# Side-chain replacements in a minibinder for a tail tube protein

How does a small helical protein hold a surface where oily side chains and charges lie close together? It has to cover the nonpolar groups without stranding the polar ones, which give up water when a partner arrives. That is the problem posed by this site on the tail tube protein of a Planctomycetota bacterium, which spans helix, strand and loop.

Target sequence: MAINANGKFQNVKASLEKYIGDNLVITEGLTMDFEGKPFEGTGMAEWIEERILGSGSRDFHRQVSSSATGQTTQIILNMNIFVNPDKTTKTNRHYEIRDIVADYFKIGTQIALYDFSNNDWATSLQEMEVREIITDRPIPDLDFLMYSFTVGIAWLESW

Starting binder, 64 residues: HDDDSDDEEARLEAEARRMNRELFQLAEAIVAARAAGDEELTDRLVAEYRERLQDYLILVHFNQ

Predicted complex (target, then binder):
């Protein structure tokens, strides 16, 4: 029995990165270094580095019926904010960016899950949910103004 | 077969890194166009960002 499209991790990761691109980049004017091979932010004023960490949900809730199998699975989305102090006069810019990010990732926020293989970005398969804020703190650093914001996001995986 | 898989993975990672950098540069261009008040350029760059983001997401998450 194959995992259907709403259970494929590839669709979950892609949908989260689409949400980031649509809201943090297009709407809010932030810049992103998406998960992949990182590049150096040398010479850039500010950016967010994101990483999508495995789906090791610790609280599985199994839907069981005569015709259905599934579980609630969670992944971890880490967003590290970097601000080059040489490119700004503000000492609090990383906190300003954190406030923008937090507005899109409040607990209970629903994020559309799309089937990217179906090429239909208008109709979500389900809504994923921000279930927890794992990290929400500045990171001491001598070279950059840094802030780390990490959330747990859950979806119903079925097959 | 292991060597072929490693070469293919390396090629895909290099392409993904390039596209990620291009998306970053395009995001910077959108910011600059908005700051300049150039709404027509902003709209074109936003549309291009969306298209390139879709290509990136397909490459990174669904290609082989």

Every structure and verdict here comes from computation, with no affinity measured. Each trial makes one or more replacements in the binder and is compared with the template, the best design up to that point.

## Trial 1: H61F

What happens if phenylalanine replaces H61 in the binder's second helix? The histidine lies against target K13 and A14, hydrogen-bonds to target E17 and reaches target Q10 through its backbone.

Predicted binding is sharply reduced, and the complex cannot be modelled reliably. Phenylalanine has no ring nitrogen to offer the glutamate, which probably matters. The starting design remains the template.

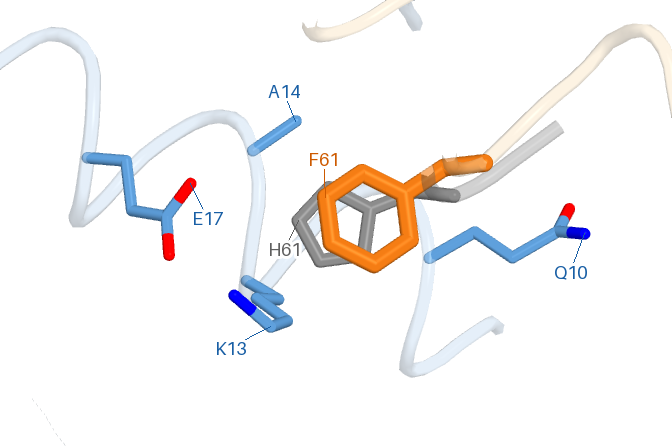
H61F beside target Q10, K13, A14 and E17, with the old side chain gray, the new one orange and target residues blue. Throughout, dashed lines are the polar contacts of just the one model drawn; some don't hold up in repeat predictions, and the text doesn't count them.

## Trial 2: F24M and Y56H

How does the binder respond to replacing two aromatic residues? F24, in the first helix, covers target T31, M32, F39, M44 and W47, while Y56, in the second, rests on target F34.

The pair is predicted to be very damaging and is dropped. With no dependable structure and two simultaneous changes, this trial alone cannot show which is responsible.

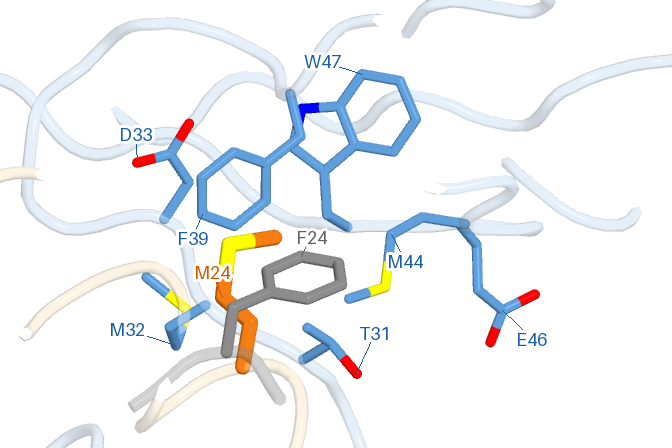
F24M among target T31, M32, F39, M44 and W47.

## Trial 3: Y56S

Can serine stand in for binder Y56, whose ring meets target F34?

Predicted binding is greatly reduced, with no clear docking, so tyrosine stays. Serine keeps a hydroxyl but has neither the ring nor the reach, and it probably leaves this edge of the target's phenylalanine uncovered.

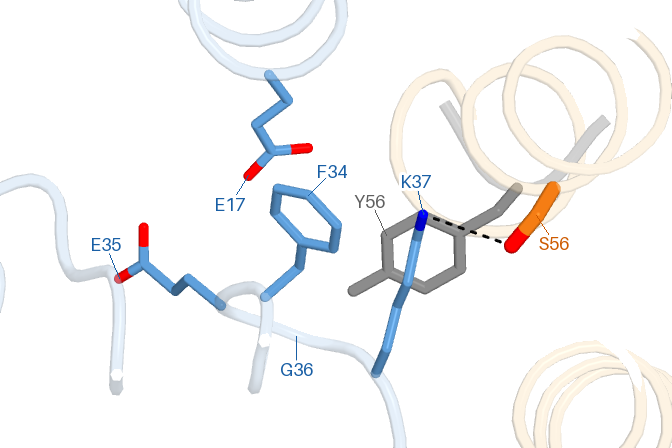
Y56S near target F34, E35 and K37.

## Trial 4: R50V

What does valine do in place of R50, a second-helix residue that leans on target I26?

It is predicted to be highly damaging and is set aside. The model gives no trustworthy arrangement, and the I26 contact alone does not explain so large a loss. Arginine's length and charge may both count, since the acidic target D22 lies nearby.

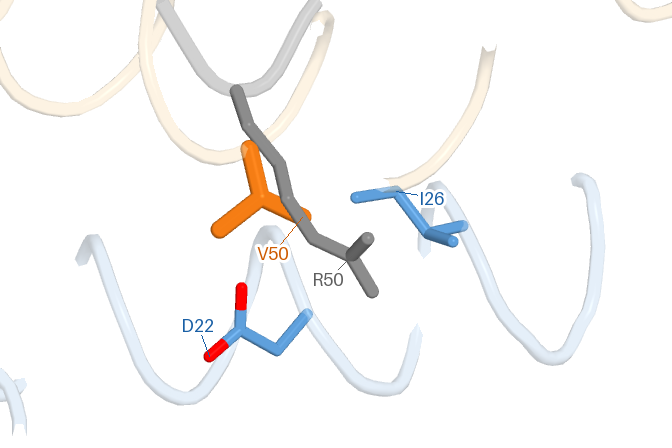
R50V with target D22 and I26.

## Trial 5: N20Q

What follows from lengthening binder N20 by one methylene? This first-helix asparagine hydrogen-bonds to target D33 and the backbone of target F34, and touches F34 and F39.

Predicted binding is steeply reduced, and the binder's placement becomes uncertain. Glutamine carries the same amide, so the likely problem is geometry: a longer arm may overshoot its hydrogen-bond partners. N20 is retained.

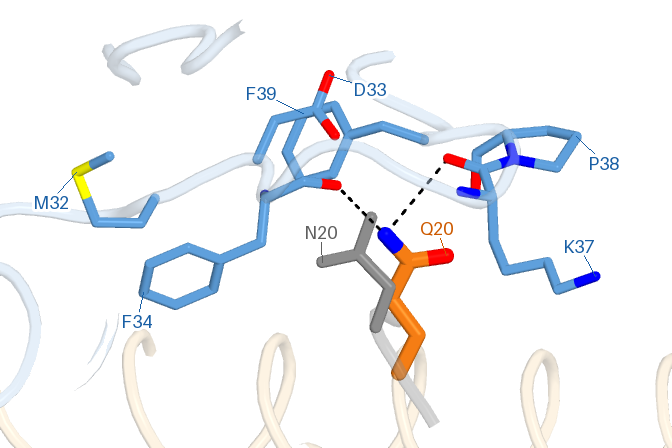
N20Q next to target D33, F34 and F39.

## Trial 6: E13W and N20L

How do two hydrophobic replacements fare in the first helix? Binder E13 forms a salt bridge with target K37, and N20 makes its hydrogen bonds at target D33 and F34.

Together they are predicted to be severely damaging, and neither is kept. No reliable complex emerges. Tryptophan cannot pair its charge with a lysine, as glutamate does, and leucine's side chain cannot hydrogen-bond, so either could account for the loss.

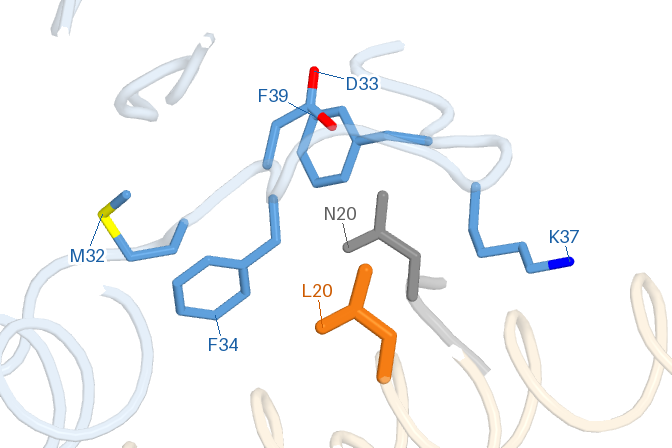
N20L beside target D33, F34 and F39.

## Trial 7: L23V and R50M

What if valine replaces binder L23, which touches target F34, while methionine replaces R50 against target I26?

Predicted binding is much reduced, with the docking unresolved, and the template stands. Valine may fall short of F34, and methionine keeps much of arginine's length without its charge. The two effects cannot be separated.

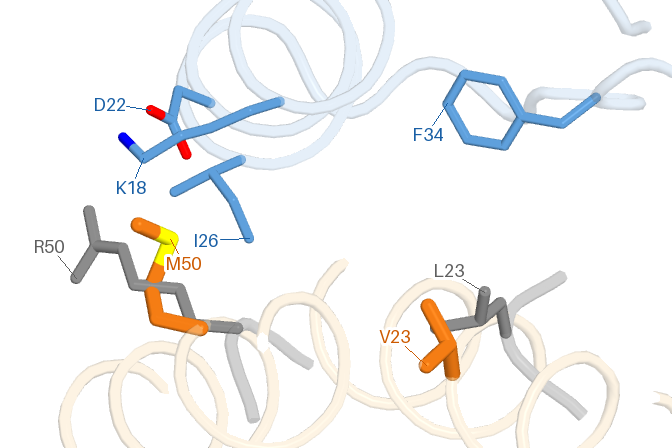
L23V and R50M with target K18, D22, I26 and F34.

## Trial 8: R21V and L57Y

What comes of shrinking one side chain and enlarging another? Binder R21 contacts target F39, and L57 nestles among target A14, E17, K18 and F116.

The combination is predicted to be strongly damaging and is discarded. There is no credible structure to inspect. Tyrosine could crowd the space that leucine fills, although R21V may also contribute.

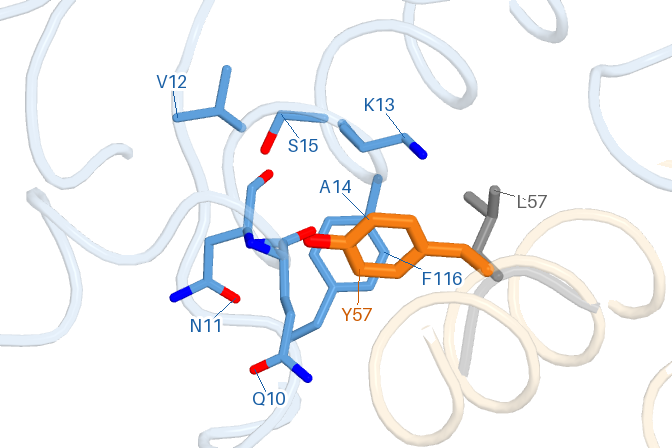
L57Y overlaid on the template's pose, near target K13, A14 and F116.

## Trial 9: L53V

Does it matter if binder L53 becomes valine? The leucine extends from the second helix to target G21 and F34.

Predicted binding is markedly reduced, and the model finds no convincing fit, so leucine stays. Valine is also nonpolar, but it is shorter and branches next to the backbone. It may leave a gap beside F34, and it generally suits a helix less well.

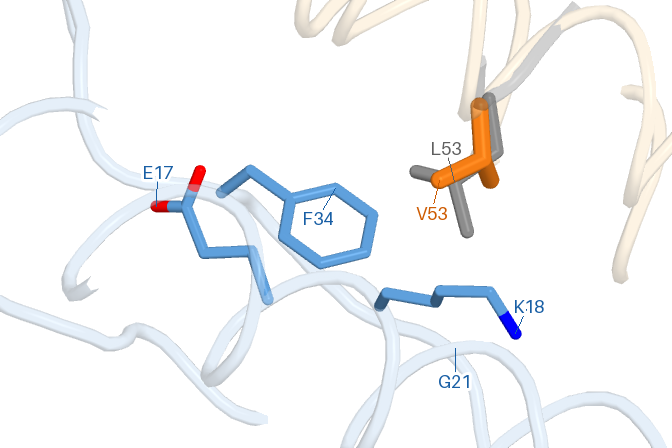
L53V overlaid on the template's pose, with target G21 and F34.

## Trial 10: F24T and H61N

What is the effect of putting small polar residues in both helices? Binder F24 covers the patch around target M44 and W47, and H61 hydrogen-bonds to target E17.

The pair is predicted to be very damaging and goes no further. The complex is poorly defined. Threonine may cover too little of the patch and asparagine may not reach the glutamate, but neither is tested alone.

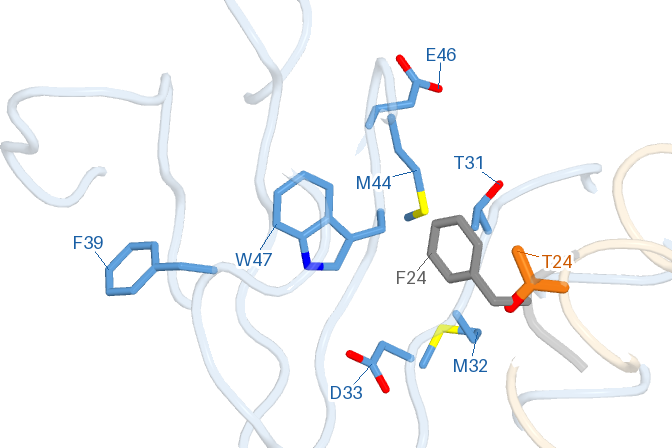
F24T facing target T31, F39, M44 and W47.

## Trial 11: N20W and F24V

What happens when bulk shifts along the first helix? Binder N20, which bonds to target D33 and the F34 backbone, becomes tryptophan, and F24, over target M44 and W47, becomes valine.

Predicted binding is drastically reduced, leaving no reliable model and the same template. Tryptophan is unlikely to reproduce the small amide's bonds, and valine may underfill its site. The blame could lie with either.

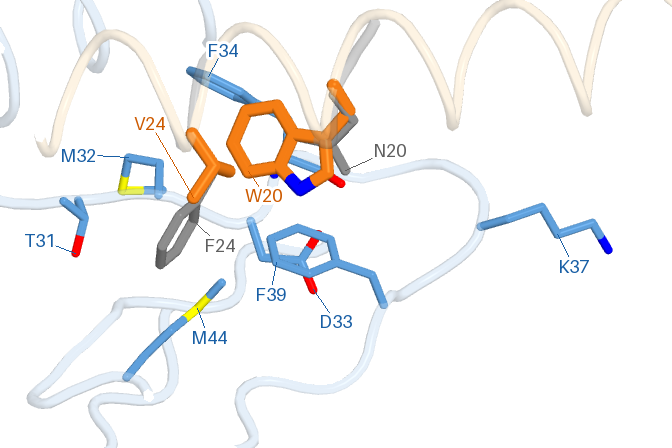
N20W and F24V overlaid on the template's pose, near target D33, F34, F39 and M44.

## Trial 12: F24M

What does methionine do on its own in place of binder F24, whose ring touches target T31, M32, F39, M44 and W47?

It is predicted to be advantageous, and this variant becomes the template. M24 keeps contact with target T31, M44 and W47, gives up M32 and F39, and adds D33. Elsewhere, binder N20 now touches target E35, Y56 hydrogen-bonds to that glutamate, and binder E28 meets target M44. Binder E13 and L53 lose close contact with target K37 and G21 respectively, and binder Q54 loses its hydrogen bond to target W121.

A flexible nonpolar chain may let the helices settle more comfortably than a rigid ring does. The result also points to Y56H as the likely source of the loss in trial 2.

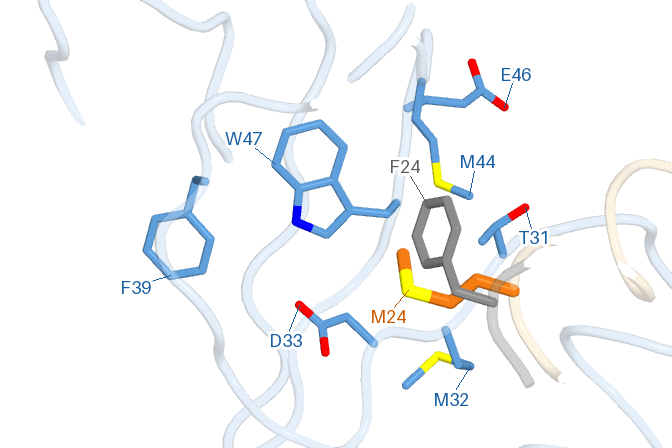
F24M with target T31, D33, M44 and W47.

## Trial 13: H61F

How does H61F behave with M24 in place? Binder H61 still touches target K13 and A14 and hydrogen-bonds to E17, with its backbone bonded to target Q10.

Once more the replacement is predicted to be highly damaging, and no dependable docking results. The same outcome in two backgrounds suggests that this position needs histidine's polar ring. H61 stays.

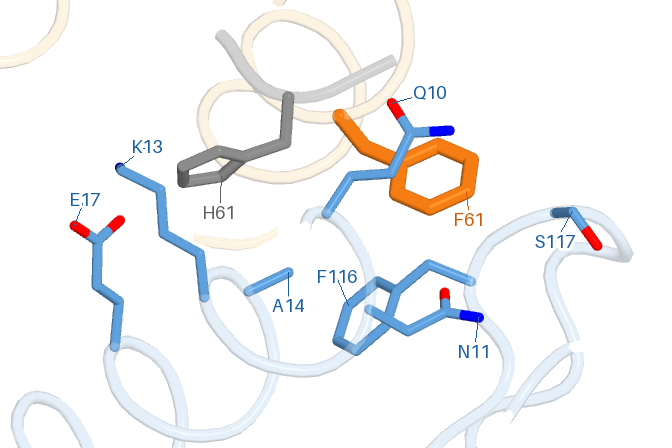
H61F near target Q10, K13, A14 and E17.

## Trial 14: Y49V and V60N

What do these two second-helix replacements bring? Binder Y49 spreads across target G21, V25 and I26, whereas V60 only grazes target E35.

Predicted binding is greatly reduced, the binder's position is unclear, and both are left behind. Losing tyrosine's broad cover of the target helix seems the likelier cause, though V60N is not excluded.

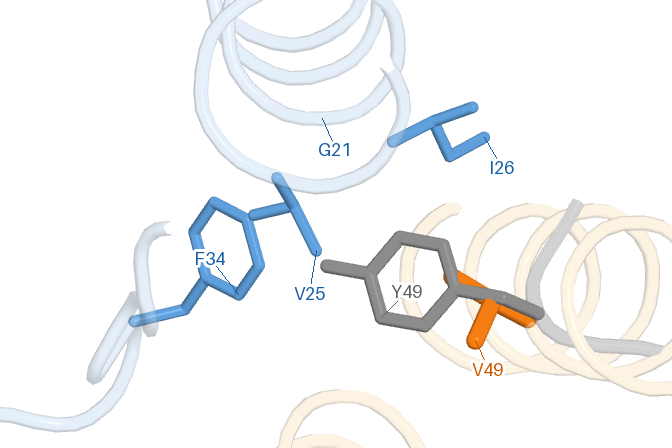
Y49V overlaid on the template's pose, with target G21, V25 and I26.

## Trial 15: R50G and F62Y

What results from removing one side chain and adding a hydroxyl to another? In this template, binder R50 forms a salt bridge with target D22 as well as touching I26. Binder F62 sits against target Q10, N11, F116 and S117.

This pair is predicted to be severely damaging and is not adopted. No firm structure is obtained. Glycine gives up the salt bridge and tends to loosen a helix, which could suffice, so the effect of F62Y stays unknown.

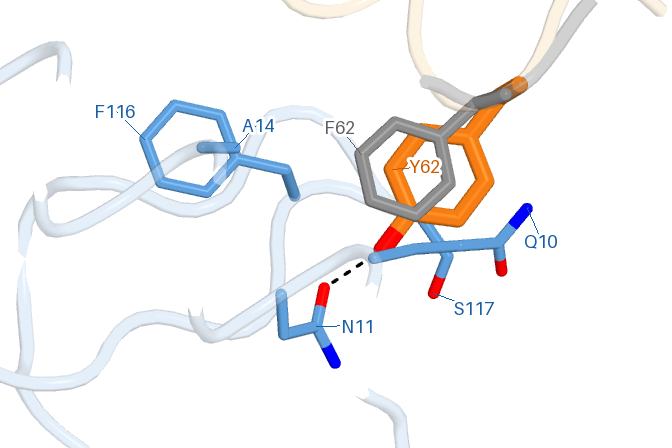
F62Y beside target Q10, N11, F116 and S117.

## Trial 16: R17E and E28Q

How does the first helix respond to one charge reversed and another removed? Binder R17 touches target E35 and lies near the likewise positive K37, while binder E28 contacts target M44.

Predicted binding is improved, and both replacements join the template. The binder's new E17 forms a salt bridge with target K37, and Q28 hydrogen-bonds to target T31. Binder L23 loses its contact with target F34. Turning repulsion into attraction is a plausible source of the gain, as is the new hydrogen bond, but neither replacement can be credited separately.

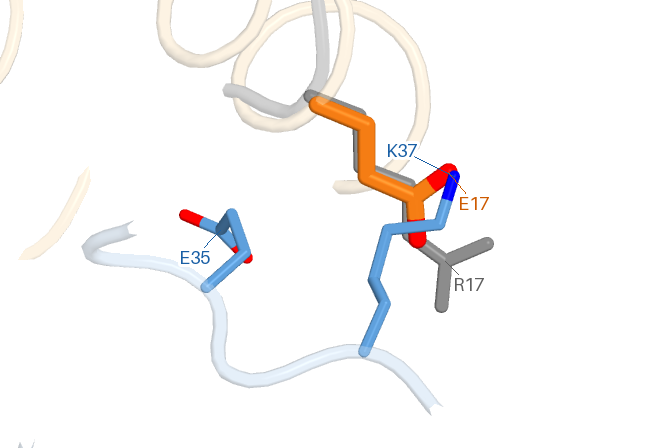
R17E with target E35 and K37.

## Trial 17: R21E

What does a charge reversal do one helical turn further along? In this template, binder R21 only brushes target T42.

The replacement is predicted to be tolerated, with essentially no change. E21 rests against target F39 but makes no salt bridge, so charge seems to matter little at this edge of the site. The template keeps R21.

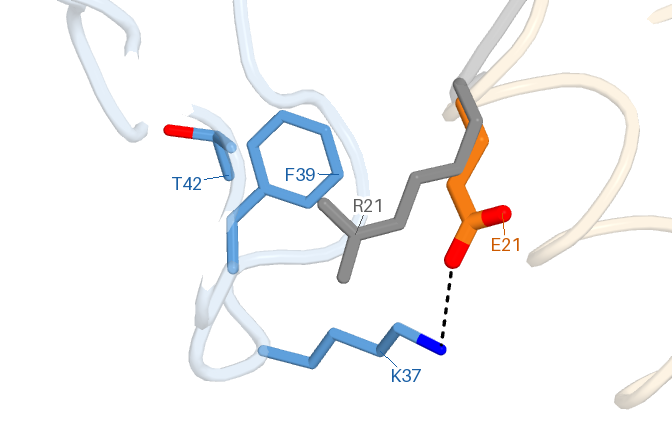
R21E near target K37, F39 and T42.

## Trial 18: Y56I

Can isoleucine take the place of binder Y56, which now lies against target F34 and E35 and hydrogen-bonds to the latter?

Predicted binding is sharply reduced, with no reliable complex, and tyrosine is kept. Isoleucine offers nonpolar bulk without a flat ring or a hydroxyl. Taken with the serine and histidine variants, this suggests that the position needs tyrosine's combination of ring, reach and polar tip.

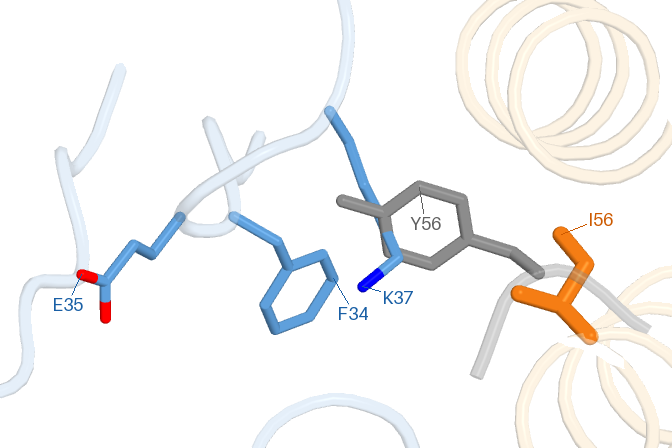
Y56I beside target F34, E35 and K37.

## The resulting design

The best design is the one from trial 16, carrying R17E, F24M and E28Q. Its interface is modelled with confidence, and its predicted binding is greatly improved over the start.

Final binder: HDDDSDDEEARLEAEAERMNRELMQLAQAIVAARAAGDEELTDRLVAEYRERLQDYLILVHFNQ

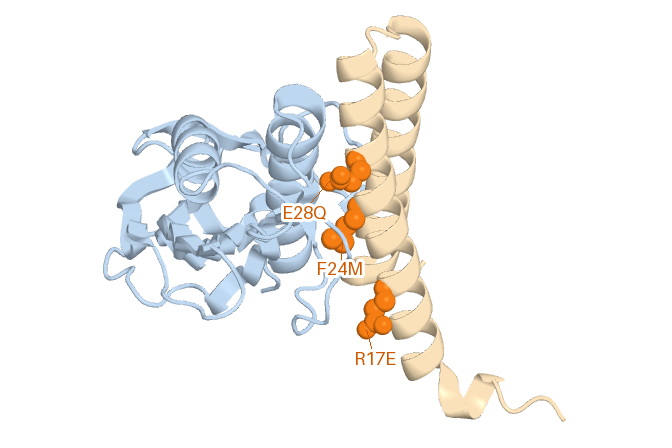
The final complex, with the target pale blue, the binder pale orange and the side chains that differ from the start as orange spheres.

## What does this target want from a binder?

On the binder's first helix, the predictions favor a short amide at position 20 for target D33 and the F34 backbone, and flexible methionine at 24 against target T31 and M44. They also favor glutamate at 17, facing target K37, together with glutamine at 28 for target T31. Position 21 accepts either charge.

On the second helix, they favor arginine at 50 beside target D22 and I26, leucine at 53 against target F34, tyrosine at 56 for target F34 and E35, and histidine at 61 for target E17. Binder Y49, L57 and F62 also carry the modelled interface with broad nonpolar contacts, though each is replaced only as part of a pair.

The predictions argue against shortening the side chains at 50, 53 and 56, lengthening the amide at 20, or putting a nonpolar ring at 61. Close chemical resemblance is no guarantee here, because reach and shape appear to count as much as chemical class.